Substitutions in an antibody Fv against an ABM domain-containing protein

The target is an ABM domain-containing protein: MIIRWWRAVAGSDAVLQQYAAHLERNTFAEMAELPGHLGATIAVKVGGTDNELVVTSLWSDLDAAGHFEQGAFDDAVVKPSTQKLLKSFDLKVEYFETLVTTGILDKD

The starting Fv, numbered sequentially along each chain: VH: QVQLQQSGAELVRPGTSVKISCKASGYSSSSLSIGWVKQRPGHGLEWIGDILLGDGEANYNEKFKGKATLTADTSSSTAYMQLSSLTSEDSAVYFCATPIRYREYWGQGTTLTVSS VL: DIQMTQSSSSFSVSLGDRTTITCKASEDVEVFFAWFQQKPGNAPRLLISGADSLATGVPSRFSGSGSGKDYTLSITSLQTEDVATYYCQQFYSDPETFGGGTKLEIK

All structures and outcomes here are computed predictions of binding, not measurements.

1. The first round pairs heavy-chain Y102G in CDR-H3 with light-chain F32V in CDR-L1. Y102 lies against target L86 and K87, sharing a backbone hydrogen bond with K87, while F32 covers target H22, S81 and L85. The variant ranks higher than the start and becomes the reference. G102 bonds backbone to backbone with target Q83, V32 meets target Q18, and heavy-chain E104 replaces light-chain E96 in a salt bridge with target K84. Glycine may let CDR-H3 settle closer, though neither substitution is isolated.

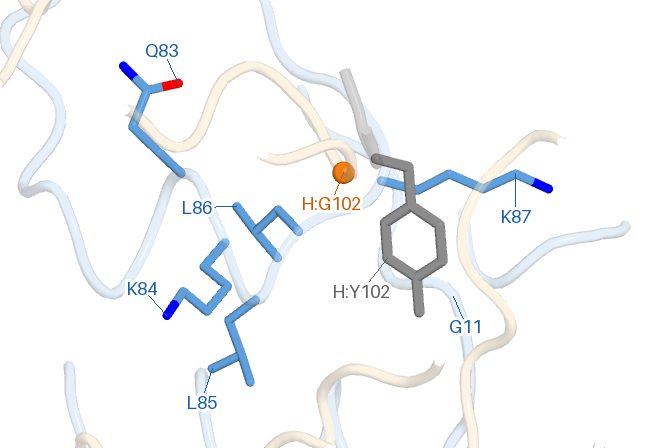
Heavy-chain Y102G near target Q83, L86 and K87, with the old side chain gray, the new one orange and target residues blue. Dashes in these pictures mark polar contacts in a single prediction; only those that persist from model to model count as bonds in the text.

2. Heavy-chain S31V and R101L accompany light-chain F91D. S31 hydrogen-bonds to the target backbone at A76 and V78, R101 engages target Q83, F89 and L91, and light-chain F91 rests on target S81, K84 and L85. Predicted affinity is far lower, and no reliable pose emerges. Lost hydrogen bonds or a charge placed beside target L85 could be responsible.

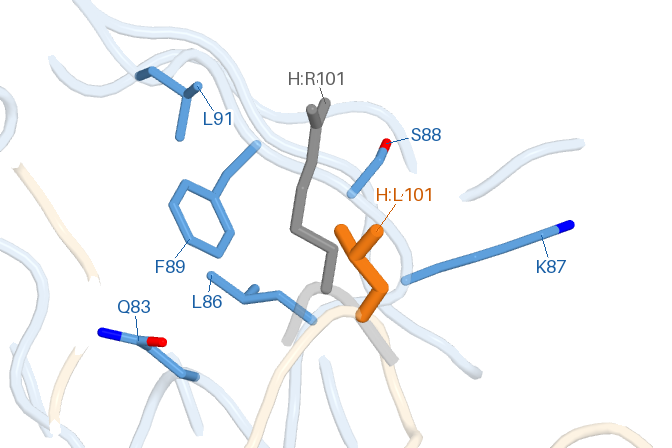
Heavy-chain R101L beside target Q83, F89 and L91.

3. Heavy-chain S33Y in CDR-H1 and light-chain D52E in CDR-L2 lengthen residues that contact target P80 and S12, respectively. This is a predicted gain, and both are carried forward. Y33 spans target K79 and P80, and E52 lies against S12. An aromatic ring plausibly suits the nonpolar surface of a proline and a lysine's carbon chain.

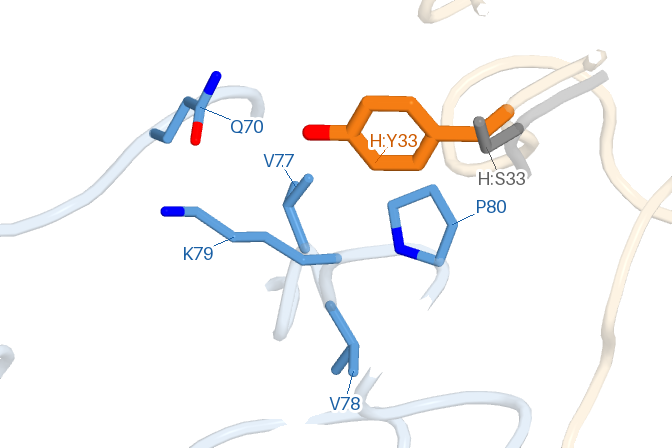
Heavy-chain S33Y beside target K79 and P80.

4. Heavy-chain R101H joins light-chain E30Y and F91Y. R101 bonds with target Q83 and F89, E30 contacts target Q18 and pairs with R25, and F91 sits on the target's S81–L85 helix. The variant ranks lower, leaving the reference unchanged. Y91 adds a hydrogen bond to target K84, but H101 keeps only its packing, Y30 cannot form the salt bridge, and heavy-chain G102 loses its backbone bonds. These polar losses probably outweigh the addition.

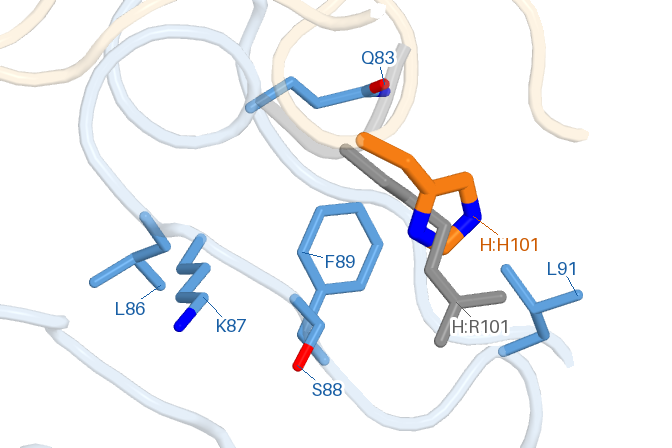
Heavy-chain R101H near target Q83, F89 and L91.

5. Heavy-chain S31Q and R103D are combined with light-chain S53V. S31 now only grazes target D75, R103 has no stable partner, and S53 brushes target G11 and S12. Predicted affinity is higher, making this the reference. Q31 lies against D75 and hydrogen-bonds to the target backbone at A76 and L91, while D103 stays unengaged and V53 peripheral. Glutamine's reach is the most visible explanation, although removing a positive charge might also help against this lysine-rich site.

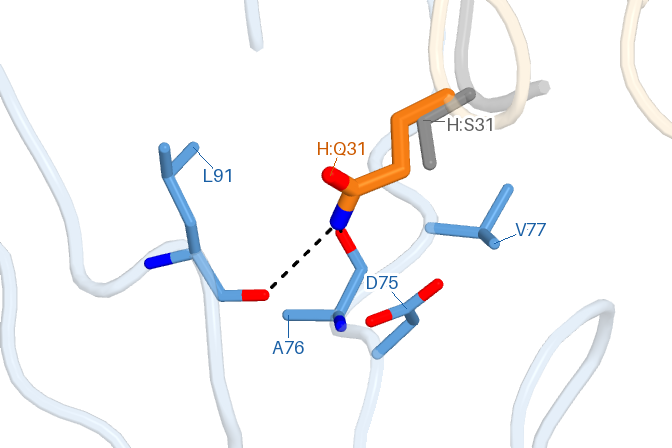
Heavy-chain S31Q among target D75, A76 and L91.

6. Aromatics enter through heavy-chain R101W and light-chain S49W and E52Y. R101 engages target Q83, S88 and F89, the framework residue S49 hydrogen-bonds to the backbone of target K84, and E52 touches target S12. A large predicted loss follows, with no dependable placement of the Fv. Crowding is a reasonable inference, especially where tryptophan replaces a small serine.

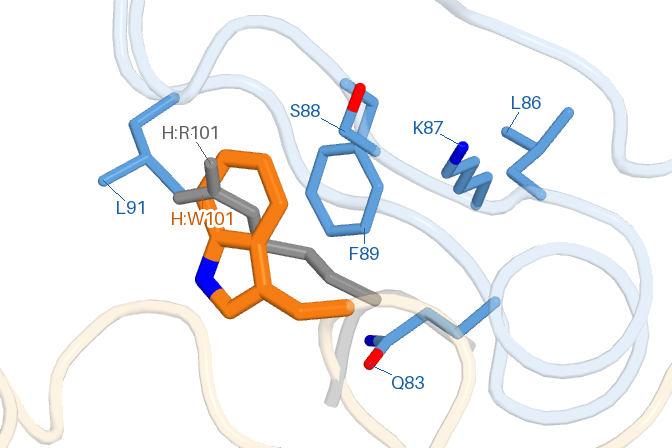
Heavy-chain R101W beside target Q83, S88 and F89.

7. Light-chain E30D shortens the partner of target Q18 and R25, and light-chain G50F adds a ring where glycine skims target V15 and L85. The pair ranks far lower, and the model cannot position it with confidence. Aspartate may fall short of R25, or phenylalanine may not fit between the binder and the target helices.

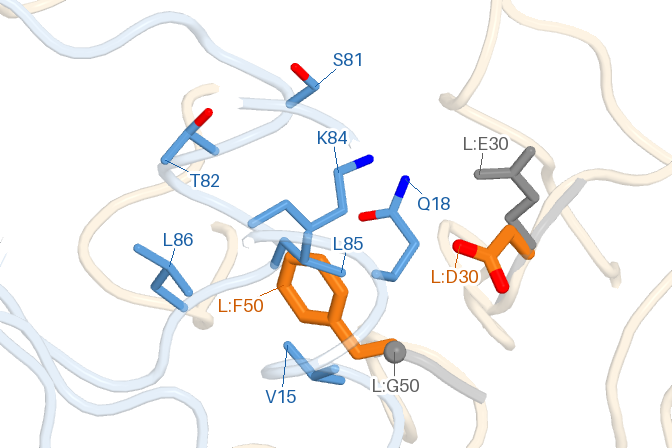
Light-chain E30D and G50F laid onto the earlier design's pose, near target V15, Q18 and L85.

8. The heavy chain receives Y27F, Y33N and P99Y. Y27 is in marginal contact with target L91, Y33 covers target K79 and P80, and P99 fits against target P80, Q83 and K84. Predicted affinity is much lower. F27 meets L91 and Y99 bonds to the backbone of target L86, but N33 gives up K79, Y99 leaves P80, and heavy-chain R101 loses a backbone bond to Q83. Reduced coverage of K79 and P80 may contribute, along with a shifted CDR-H3.

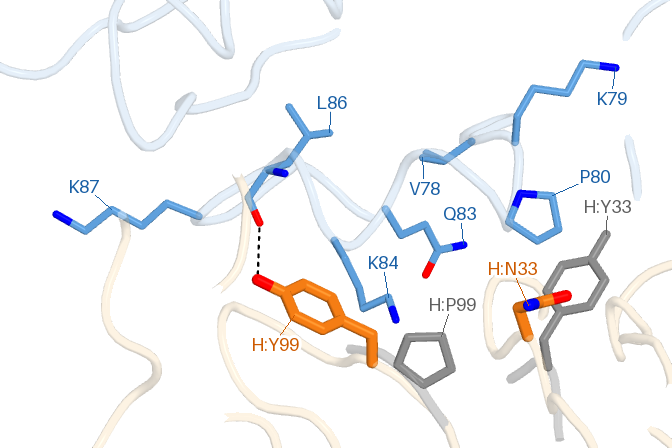
Heavy-chain P99Y and Y33N near target K79, P80, Q83 and K84.

9. Heavy-chain P99H and E104A come with light-chain V32Y. P99 contacts target P80, Q83 and K84, E104 forms the salt bridge to K84, and V32 touches target Q18. The ranking is essentially unchanged, and the reference stays. H99 retains only K84 and A104 loses contact, whereas Y32 reaches target H22, S81 and L85. The restored aromatic packing may offset the heavy-chain losses.

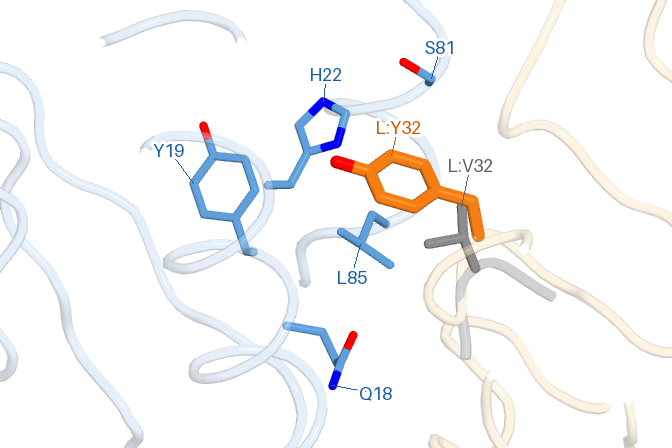
Light-chain V32Y facing target H22, S81 and L85.

10. Heavy-chain S30A and light-chain G50P alter residues at the edge of contact, S30 with target D75 and G50 with target V15 and L85. The result is a large predicted loss. A30 disengages, and although P50 presses against V15 and L85, the salt bridges from light-chain E30 and heavy-chain E104 disappear, with light-chain E96 taking over at target K84. Considered with round 7, this suggests that light-chain position 50 needs glycine's small size or flexibility.

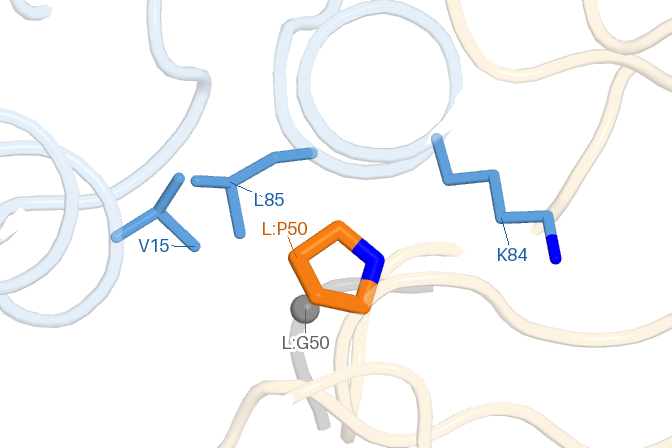
Light-chain G50P beside target V15 and L85.

11. Heavy-chain R101Y is made with light-chain V32F and Y92L. R101 contacts target Q83, S88 and F89, V32 meets target Q18, and Y92 only brushes target Q18 and R25. The variant ranks higher and is adopted as the reference. Y101 keeps the backbone-to-backbone bond with Q83 and lies along the target's K87–F89 strand. F32, the starting residue, regains target H22, S81 and L85, while L92 hardly reaches H22. Broader aromatic packing probably helps, but the credit cannot be divided.

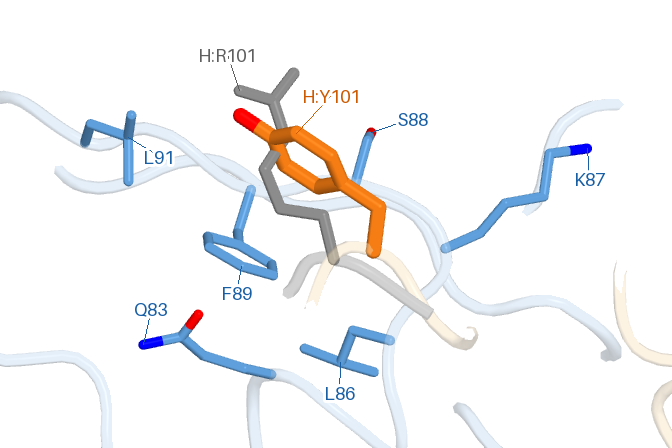
Heavy-chain R101Y along target K87, S88 and F89.

12. The light chain takes F32T, E52N and L92T. F32 covers target H22, S81 and L85, E52 hydrogen-bonds to target S12, and L92 grazes H22. Predicted affinity is lower. T32 and N52 keep only faint contact, T92 has none that lasts, and light-chain E30 loses its bonds to target H22 and R25. These smaller polar side chains seem unable to fill the space against the helices.

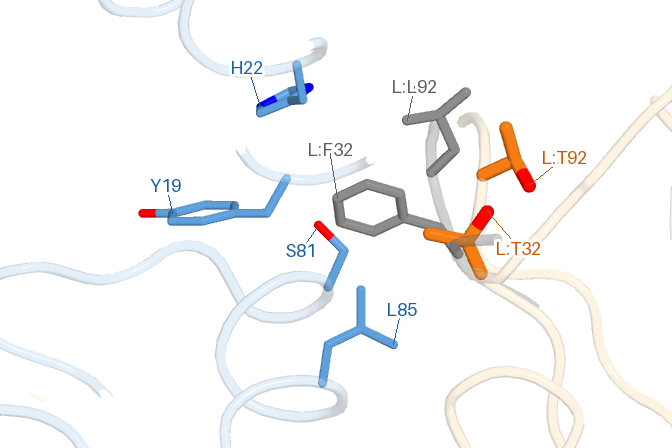
Light-chain F32T and L92T near target H22, S81 and L85.

13. Heavy-chain I100S and Y101R replace two residues that rest on target F89, with Y101 also covering target K87 and S88. There is no clear predicted change, so the reference is retained. S100 just reaches target Q83, and R101 preserves the backbone bond to it, but neither keeps the strand packing. That packing appears dispensable here, which cautions against crediting tyrosine alone for round 11.

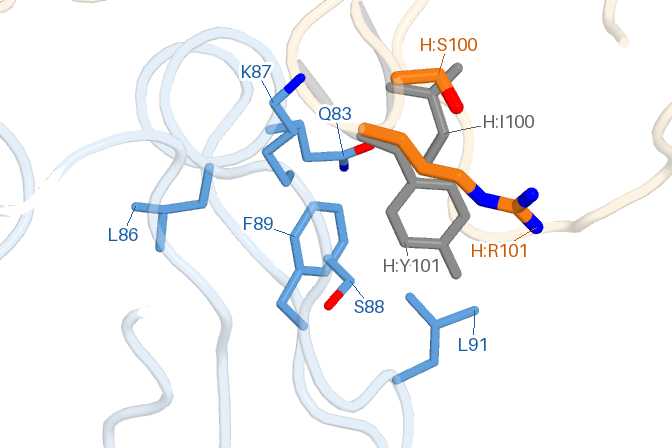
Heavy-chain Y101R and I100S near target Q83 and F89.

14. Heavy-chain G102V accompanies light-chain E52W. G102 forms backbone hydrogen bonds with target Q83 and L86, and E52 bonds to target S12. This variant ranks far below the reference. V102 loses stable contact, heavy-chain Y101 slides from target S88 and F89 toward K84–L86, and W52 moves onto target A14, V15 and Q18. A branched side chain may prevent the close backbone approach that glycine allows, though tryptophan could also displace the Fv.

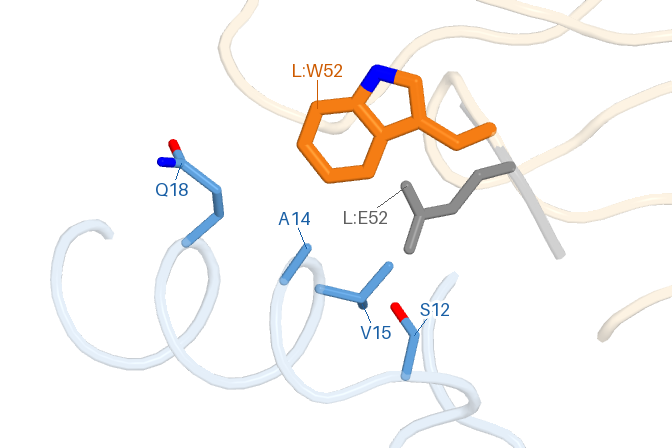
Light-chain E52W near target S12, A14, V15 and Q18.

15. Heavy-chain Y33W and Y101D are joined by light-chain S49L. Y33 covers target K79 and P80, Y101 engages target Q83 and the strand, and S49 bonds to the backbone of target K84. The predicted loss is large. W33 keeps P80 and bonds to the backbone of target V78, but D101 scarcely makes contact, L49 merely leans on K84, and heavy-chain G102 releases Q83. Losing several hydrogen bonds to this helix is a likely cause.

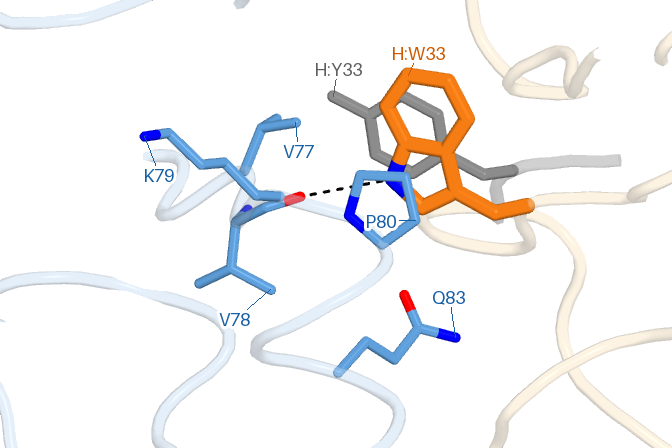
Heavy-chain Y33W beside target V78, K79 and P80.

16. Light-chain F32I and E52Y change the residue covering target H22, S81 and L85 and the one bonded to target S12. The variant ranks lower and is set aside. I32 retains only H22, Y52 shifts to target A14, and light-chain E30 loses its hydrogen bond to H22. Both reduced helix coverage and the missing S12 bond could matter.

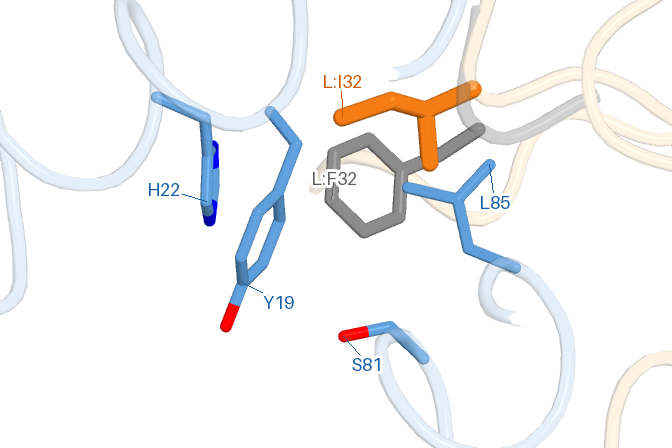
Light-chain F32I facing target H22, S81 and L85.

The best design is the reference from round 11, which ranks far higher than the start and has a confidently predicted interface. It carries heavy-chain S31Q, S33Y, R101Y, Y102G and R103D, and light-chain D52E, S53V and Y92L.

Its sequence is: VH: QVQLQQSGAELVRPGTSVKISCKASGYSSSQLYIGWVKQRPGHGLEWIGDILLGDGEANYNEKFKGKATLTADTSSSTAYMQLSSLTSEDSAVYFCATPIYGDEYWGQGTTLTVSS VL: DIQMTQSSSSFSVSLGDRTTITCKASEDVEVFFAWFQQKPGNAPRLLISGAEVLATGVPSRFSGSGSGKDYTLSITSLQTEDVATYYCQQFLSDPETFGGGTKLEIK

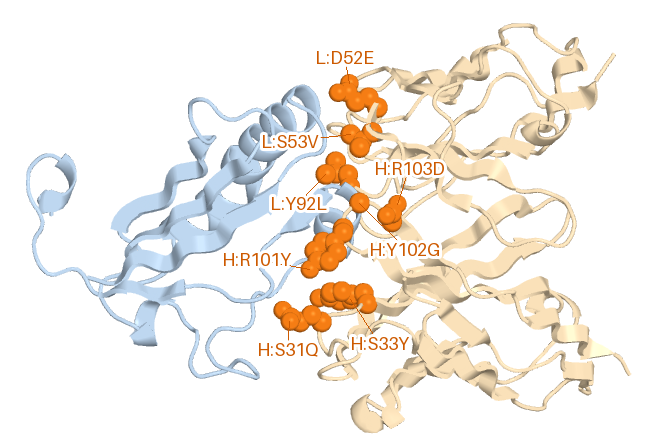
The final complex, with the target pale blue, the binder pale orange and side chains that differ from the start as orange spheres.

The predictions favor a binder that grips the target's P80–L85 helix and its flanks, although every round changes several residues, so individual preferences remain inferences. In the heavy chain, they favor a long polar Q31 reaching the target backbone at A76 and L91, Y33 over target K79 and P80, and P99 and acidic E104 at target K84, though changing the latter pair is tolerated alongside light-chain V32Y. Tyrosine or arginine at 101, followed by glycine at 102, supports backbone bonds to target Q83 and L86.

In the light chain, the predictions favor an aromatic residue at 32 against target H22, S81 and L85, F91 on the same S81–L85 helix, E30 opposite target R25, S49 at the backbone of target K84, and an acidic residue at 52 beside target S12. They disfavor replacing light-chain G50, placing bulky residues at light-chain 49 or 52, and trading the hydrogen bonds around target Q83 and K84 for additional packing.